# Reading a nanobody interface on trafficking protein particle complex subunit 2-like protein

A phenylalanine projects from a strand of the target, with a tryptophan two positions along, offering a binder a broad aromatic surface. The target is trafficking protein particle complex subunit 2-like protein from Pancrustacea, and the binder is a nanobody of 122 residues.

Target sequence: MVVCIAVVGKDNSPQFIWVANPELELQFHYKIHTSLDIIEEKLCNTGSSEVKKLYLGLLHSTEEYKIYGYATNTKIKLIIIVRTSNVALRDSDVHSMFKKLHKSYVDVVSNPFYIPGDPLVSK

Starting nanobody: QVQLQESGGGLVQPGGSLRLSCAASGFNIDNYIMSWVRQAPGEGREWVSRIMFQLDLIYYADSVKGRFTIARDNVKNTLYLLMDSLKSDDTAVYYCARSDPYYRGGRSPEYWGQGTQVTVSS

Here is the predicted structure of the unmutated complex.
Amino acid sequence: MVVCIAVVGKDNSPQFIWVANPELELQFHYKIHTSLDIIEEKLCNTGSSEVKKLYLGLLHSTEEYKIYGYATNTKIKLIIIVRTSNVALRDSDVHSMFKKLHKSYVDVVSNPFYIPGDPLVSK
Amino acid sequence: QVQLQESGGGLVQPGGSLRLSCAASGFNIDNYIMSWVRQAPGEGREWVSRIMFQLDLIYYADSVKGRFTIARDNVKNTLYLLMDSLKSDDTAVYYCARSDPYYRGGRSPEYWGQGTQVTVSS
Repeated sequence: MVVCIAVVGKDNSPQFIWVANPELELQFHYKIHTSLDIIEEKLCNTGSSEVKKLYLGLLHSTEEYKIYGYATNTKIKLIIIVRTSNVALRDSDVHSMFKKLHKSYVDVVSNPFYIPGDPLVSK
Repeated sequence: QVQLQESGGGLVQPGGSLRLSCAASGFNIDNYIMSWVRQAPGEGREWVSRIMFQLDLIYYADSVKGRFTIARDNVKNTLYLLMDSLKSDDTAVYYCARSDPYYRGGRSPEYWGQGTQVTVSS
């Protein structure tokens, strides 16, 4: 089960945030922020053209949660957080979730009526 | 102009079923995070389910998993909660609520309905 999704702009401004359990929203905002630091570190370690590789895989794992990252060549960052207890979820499943999320994001921002900074709304 | 109006509550025996409706006006429910929240007498509010239809993101509280289903009718712009295998612990006022998906600091929905009473008793 996905417990958190975030789409973050290149300036690290949030574009979309979903937290499944709203009582945990502040906790997951903290996790999103720390995850951005990890993504930045991974992008720096890959050298030039660092954003050409999109799926970053598992960023961090705790007893409760696994946190996965994805960065586009336009420097948009995507984060998916799942429960560690979800043993049926494979790495390829998470990769597919990122592709779907990225496509939905591209569809929204390609809309000529989209205003930057507005909530992400799929037609 | 944003309005949410719940209906479909009532008295039901344990093991019974109900369908709650939330008629939304002034906005398209597909564009927001929609929630069902309940409050039992003398207790705080409990999140029941949340959904963002455009992305197929669904959450159910552990207490209702496998018994409740959140759904919608796009044409009527109406959110539903399909409740099966009802228990006395499900007795509460049920609210429909809307949250902005881009709201970075908010934990509370910005709009709520008036609520509909569900009573499960033998």

Every structure and effect on binding here is computed, not measured. Numbering runs sequentially along each chain and follows no antibody scheme.

The starting nanobody meets target Phe16 and Trp18 mainly through its binding loops CDR2 and CDR3. Each candidate is made from, and compared with, the working design, meaning the best so far. Replacements carry forward only when a candidate ranks higher.

## 1. Positions 51, 54 and 57

The first candidate has methionine in place of Ile51, serine in place of Gln54 and tryptophan in place of Leu57, all in CDR2. Leu57 rests on target Ile5, Phe16 and Trp18, Ile51 grazes Trp18, and Gln54 has no lasting partner.

Predicted binding is far weaker, and no reliable pose emerges. Tryptophan may overfill the leucine's hydrophobic niche, though its effect is not isolated.

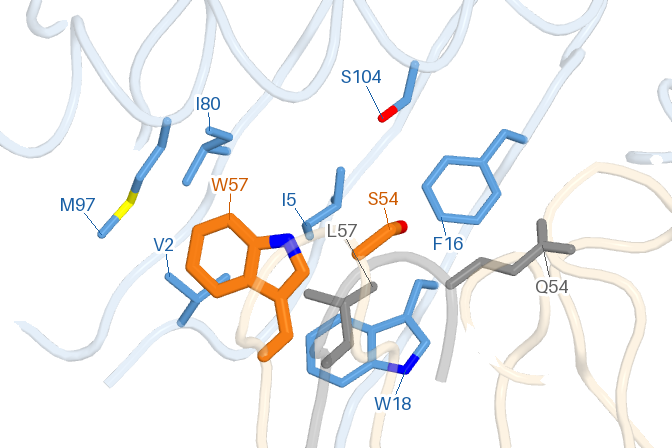
Tryptophan replaces Leu57 and serine replaces Gln54 near target Ile5, Phe16 and Trp18, with old side chains gray, new ones orange and target residues blue. Each close-up shows one of several predicted models, with close polar atoms joined by dashes; the description keeps to bonds found in a majority of the models.

## 2. Position 52

Next comes tyrosine in place of Met52, which lies against target Phe16 and Trp18.

This candidate ranks higher and becomes the working design. Tyr52 touches only Phe16, so the benefit plausibly comes from a better fit between aromatic rings.

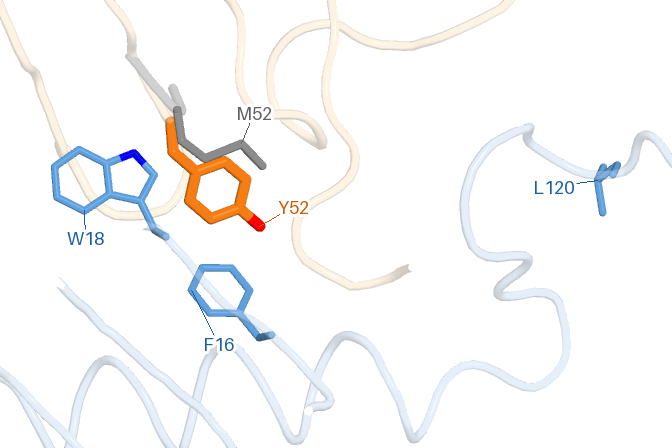
Tyrosine replaces Met52 beside target Phe16 and Trp18.

## 3. Positions 50, 54 and 59

CDR2 receives tryptophan in place of Arg50, tyrosine in place of Gln54 and asparagine in place of Tyr59. Arg50 hydrogen-bonds to the backbone of target Ala20 and touches Pro22. Gln54 brushes target Lys100, and Tyr59 covers Ala20 and Asn21.

Predicted affinity is much lower, with no dependable pose. Changing Arg50 and Tyr59 together probably loosens the hold on this target loop.

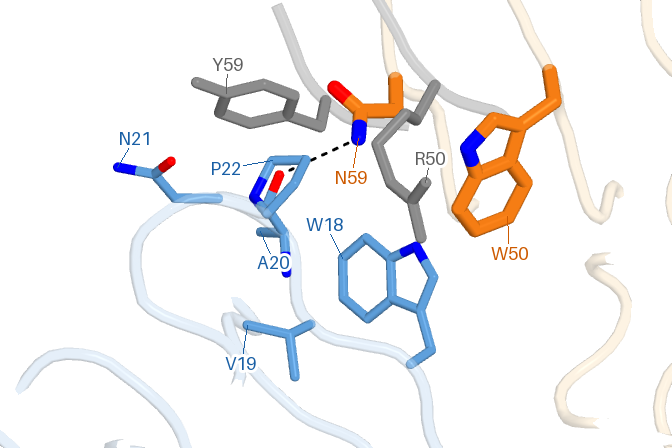
Asparagine replaces Tyr59 and tryptophan replaces Arg50 near target Ala20, Asn21 and Pro22.

## 4. Position 101

In CDR3, leucine stands in place of Pro101, which touches target Phe16 and shares a backbone hydrogen bond with Ile17.

The candidate ranks lower. The pose shifts, the bond moves to Phe16, and Leu101 touches target Phe16 and Leu120. Binder Tyr102 leaves Phe16, while Tyr103 reaches target His29. Proline's rigidity may keep the loop aligned with the target strand.

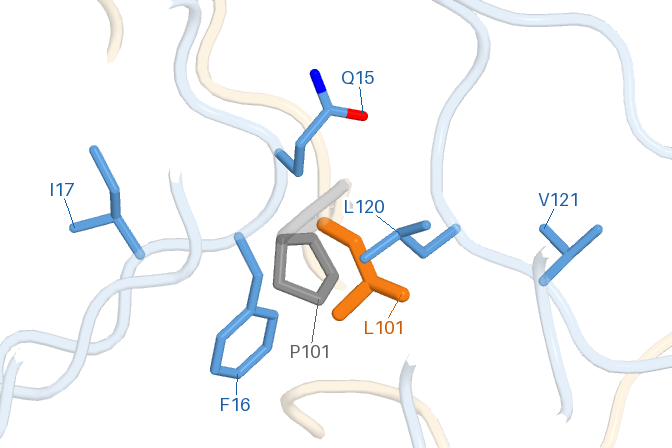
Leucine replaces Pro101 near target Phe16, Ile17 and Leu120.

## 5. Position 54

Consider tryptophan in place of Gln54, a CDR2 residue that only skims target Lys100.

Predicted binding is weaker. Trp54 meets target Ser104 and the binder moves, suggesting that accommodating the ring costs more than the contact returns.

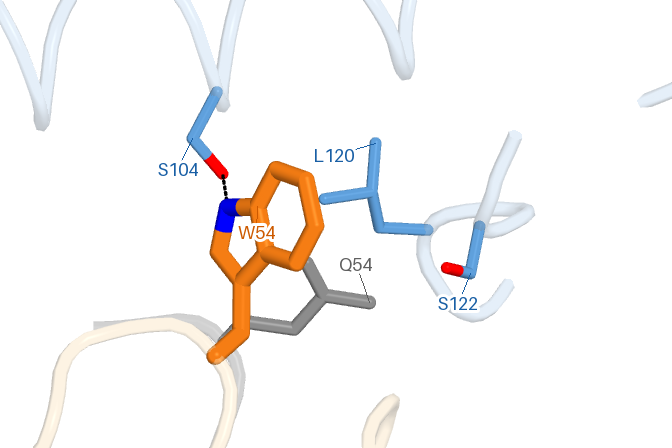
Tryptophan replaces Gln54 near target Ser104 and Leu120.

## 6. Position 59

Here CDR2 has tryptophan in place of Tyr59, whose ring covers target Ala20 and Asn21.

The ranking is essentially unchanged, so tyrosine stays. The larger ring also reaches target Pro22, but added contact need not bring added benefit.

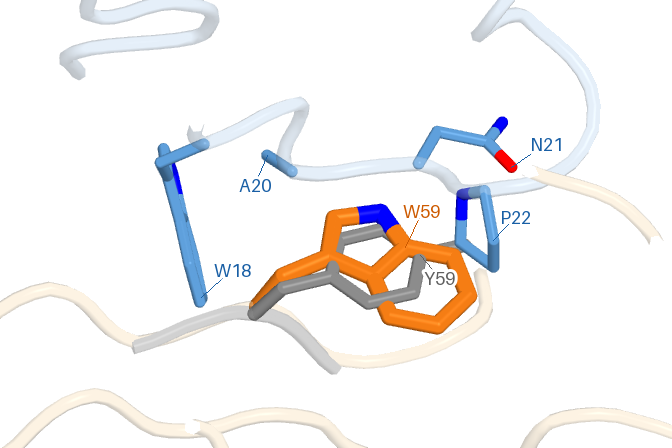
Tryptophan replaces Tyr59 beside target Ala20, Asn21 and Pro22.

## 7. Position 107

CDR3 takes leucine in place of Arg107, which makes only glancing contact with target Glu25.

Predicted affinity stays about level, and arginine remains. Leu107 leans on Glu25, but a nonpolar side chain presumably gains little from a charged partner.

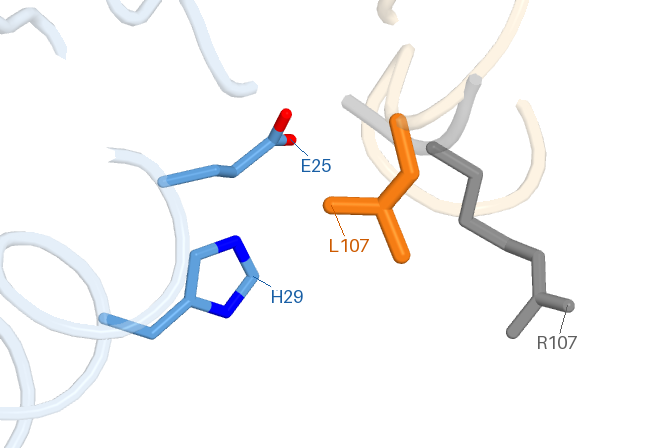
Leucine replaces Arg107 near target Glu25 and His29.

## 8. Positions 26, 50 and 55

This candidate combines alanine in place of Gly26 (CDR1), tyrosine in place of Arg50 and valine in place of Leu55. Gly26 grazes target Pro119, Arg50 holds target Ala20 and Pro22, and Leu55 sits among target Phe16, Lys100 and Leu101.

It ranks far lower and yields no trustworthy pose. As in candidate 3, an aromatic ring may fail to reproduce arginine's hydrogen bond, although valine's shorter reach could also matter.

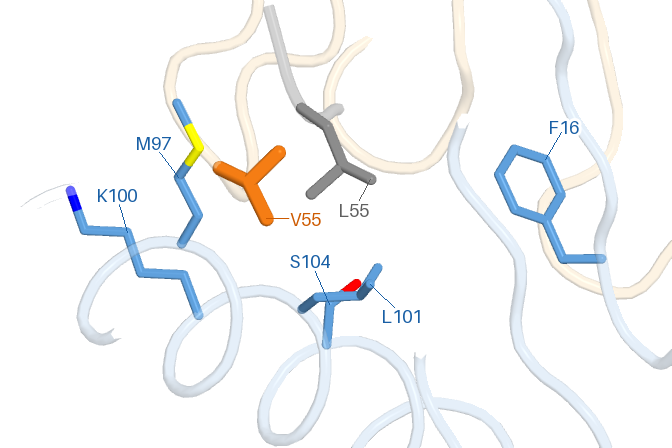
Valine replaces Leu55 near target Phe16, Lys100 and Leu101.

## 9. Position 102

Isoleucine goes in place of Tyr102, a CDR3 residue lying against target Phe16 and Val108.

Predicted binding hardly changes, and the replacement is dropped. Ile102 touches target Gln15 instead, while binder Tyr103 gains target His29, perhaps offsetting the lost packing.

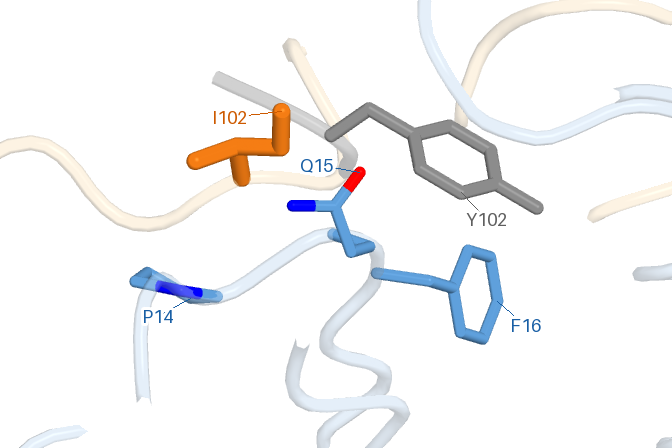
Isoleucine replaces Tyr102 near target Pro14, Gln15 and Phe16, with the old binder overlaid on the new pose.

## 10. Positions 32, 98 and 109

CDR1 has methionine in place of Tyr32, and CDR3 has valine in place of Arg98 and arginine in place of Pro109. Tyr32 brushes target Asp118 and Pro119; the others lack steady partners.

Predicted affinity is higher, and all three enter the working design. In a shifted pose, binder Met32 and Val2 press against target Leu120, which Val98 and Arg109 graze. Binder Tyr103 gains target Pro14 and a backbone hydrogen bond with Gln15. Covering the leucine and extending the backbone pairing may both help, but no single replacement can be credited.

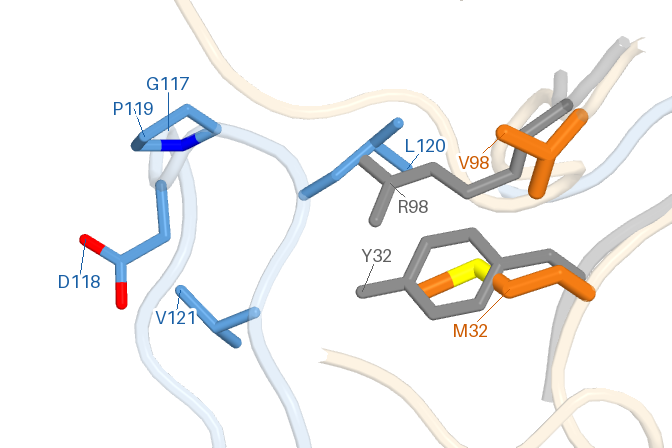
Methionine replaces Tyr32 and valine replaces Arg98 near target Asp118, Pro119 and Leu120.

## 11. Positions 52, 101 and 104

The replacements are methionine in place of Tyr52, glycine in place of Pro101 and glycine in place of Arg104. Tyr52 now touches target Phe16 and Trp18, Pro101 holds Phe16 and Ile17, and Arg104 in CDR3 lies along target Tyr114 and Pro116.

The candidate ranks lower. Met52 keeps only Phe16, Gly101 only its backbone bond, and Gly104 no steady contact. The pose shifts, and binder Val2 leaves target Leu120. Lost side-chain packing probably outweighs gains such as a hydrogen bond from Tyr103 to target Glu25.

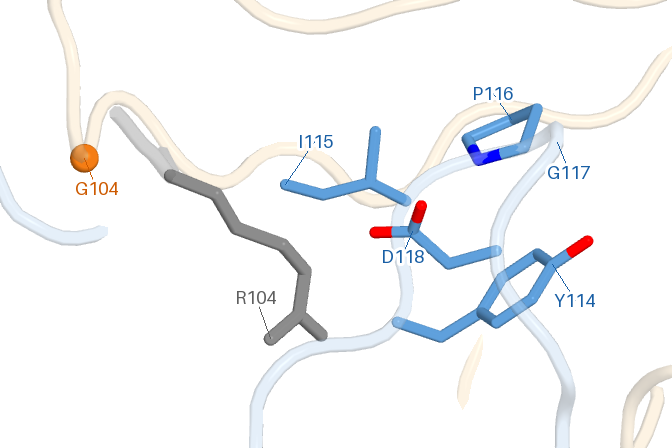
Glycine replaces Arg104 near target Tyr114 and Pro116.

## 12. Positions 32, 52 and 104

Now tyrosine stands in place of Met32, leucine in place of Tyr52 and glycine in place of Arg104. The outgoing residues touch target Leu120, the Phe16–Trp18 pair and the Tyr114–Pro116 pair, respectively.

Predicted binding is weaker. Tyr32 reaches target Pro119 and Leu120, but Leu52 keeps only Phe16 and Gly104 scarcely meets the target. Thinner packing at 52 and 104 is a plausible cause.

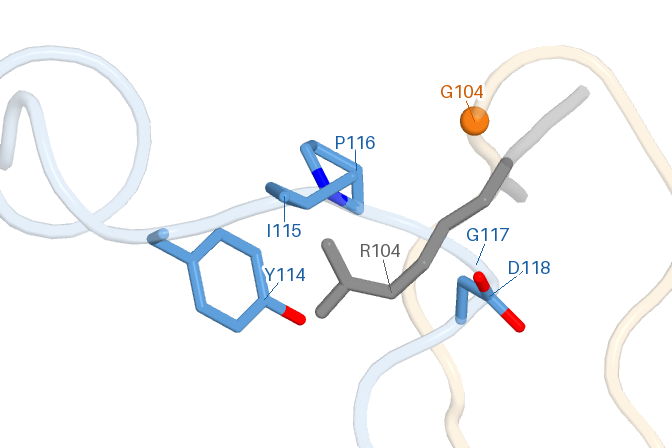
Glycine replaces Arg104 beside target Tyr114, Pro116 and Gly117.

## 13. Positions 32, 52 and 104, with methionine

Tyrosine in place of Met32 and glycine in place of Arg104 return, this time with methionine in place of Tyr52. The same contacts are at stake.

Predicted affinity is lower. Tyr32 finds no steady partner, Met52 touches only target Phe16, and Gly104 skims target Tyr114 and Pro116. Candidates 11 to 13 all remove both Tyr52 and Arg104, so either or both may matter.

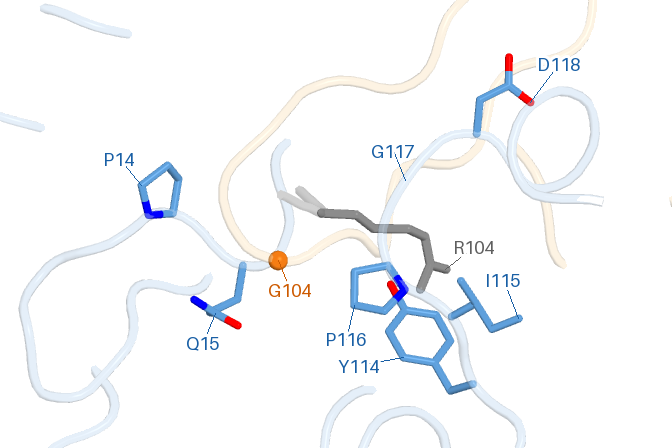
Glycine replaces Arg104 near target Pro14, Tyr114 and Pro116.

## 14. Positions 31, 51 and 59

This candidate has phenylalanine in place of Asn31 (CDR1), alanine in place of Ile51 and tryptophan in place of Tyr59. Asn31 grazes target Lys123 and Ile51 grazes Trp18. Tyr59 covers target Ala20 and Asn21, hydrogen-bonding to the latter.

Predicted binding is stronger, and all three are kept. Phe31 takes over target Tyr114 from binder Arg104, Ala51 has no lasting contact, and Trp59 adds target Pro22 but lacks the hydrogen bond. Since Trp59 alone is neutral in candidate 6, the new aromatic pairing is a tempting but unproven explanation.

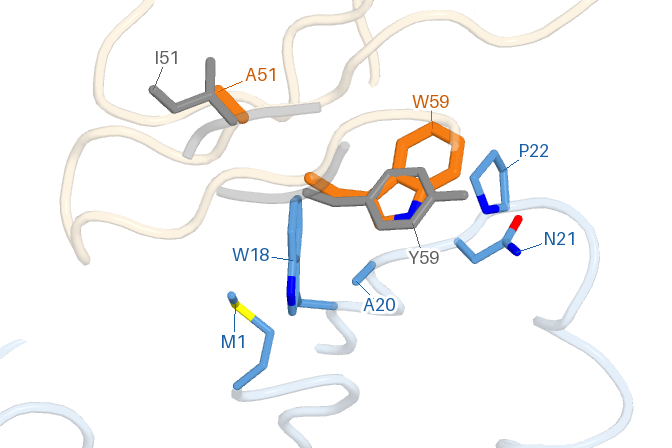
Tryptophan replaces Tyr59 and alanine replaces Ile51 near target Trp18, Ala20, Asn21 and Pro22.

## 15. Positions 59, 104 and 110

Glutamine goes in place of Trp59, isoleucine in place of Arg104 and methionine in place of Glu110. Trp59 spans target Ala20 to Pro22, Arg104 touches target Pro116, and Glu110 in CDR3 has no steady partner.

The candidate ranks far lower. The pose moves, Gln59 keeps only Ala20, and neither Ile104 nor Met110 engages the target. Losing packing on both target loops probably explains the drop.

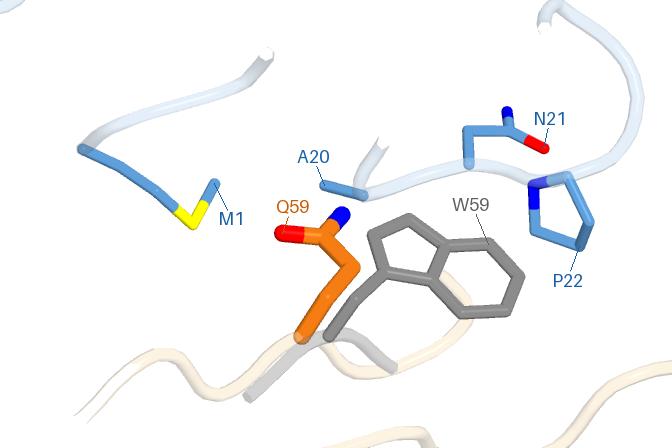
Glutamine replaces Trp59 beside target Ala20, Asn21 and Pro22.

## What this target wants

The best design is candidate 14, which ranks far higher than the start and has a confidently predicted interface. It carries Phe31, Met32, Ala51, Tyr52, Trp59, Val98 and Arg109.

Final nanobody: QVQLQESGGGLVQPGGSLRLSCAASGFNIDFMIMSWVRQAPGEGREWVSRAYFQLDLIWYADSVKGRFTIARDNVKNTLYLLMDSLKSDDTAVYYCAVSDPYYRGGRSREYWGQGTQVTVSS

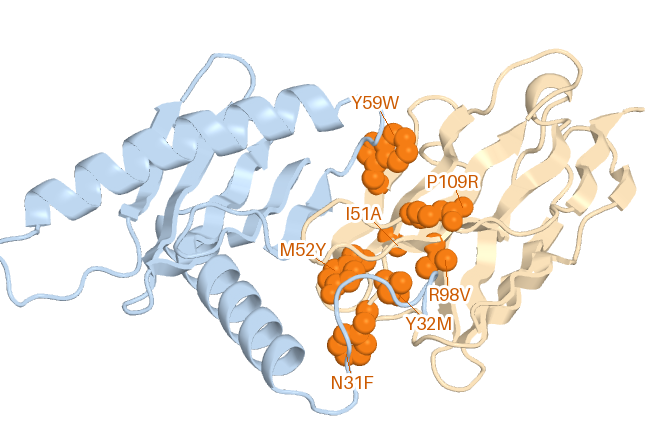
The final complex shows the target in pale blue, the binder in pale orange and side chains differing from the start as orange spheres.

The predictions favor hydrophobic and aromatic cover for target Phe16 and Trp18, supplied by binder Ile33, Tyr52, Leu57, Pro101 and Tyr102. Tyrosine at 52 and proline at 101 have the clearest individual support, while 102 tolerates isoleucine. The backbones of 101 and 103 pair with target Ile17 and Gln15.

Around this core, they favor arginine at 50 and a large aromatic at 59 against the target's Ala20–Pro22 loop, with an aromatic at 31 and a long side chain at 104 for target Tyr114 and Pro116. Modelled salt bridges link binder Asp56 to target Lys100, and binder Arg50 and Arg107 to target Glu25.

They disfavor tryptophan at 54 and leucine at 101. Aromatics at 50, tryptophan at 57, valine at 55, small polar residues at 59 and glycine at 104 also look worth avoiding, although that evidence comes only from combined replacements.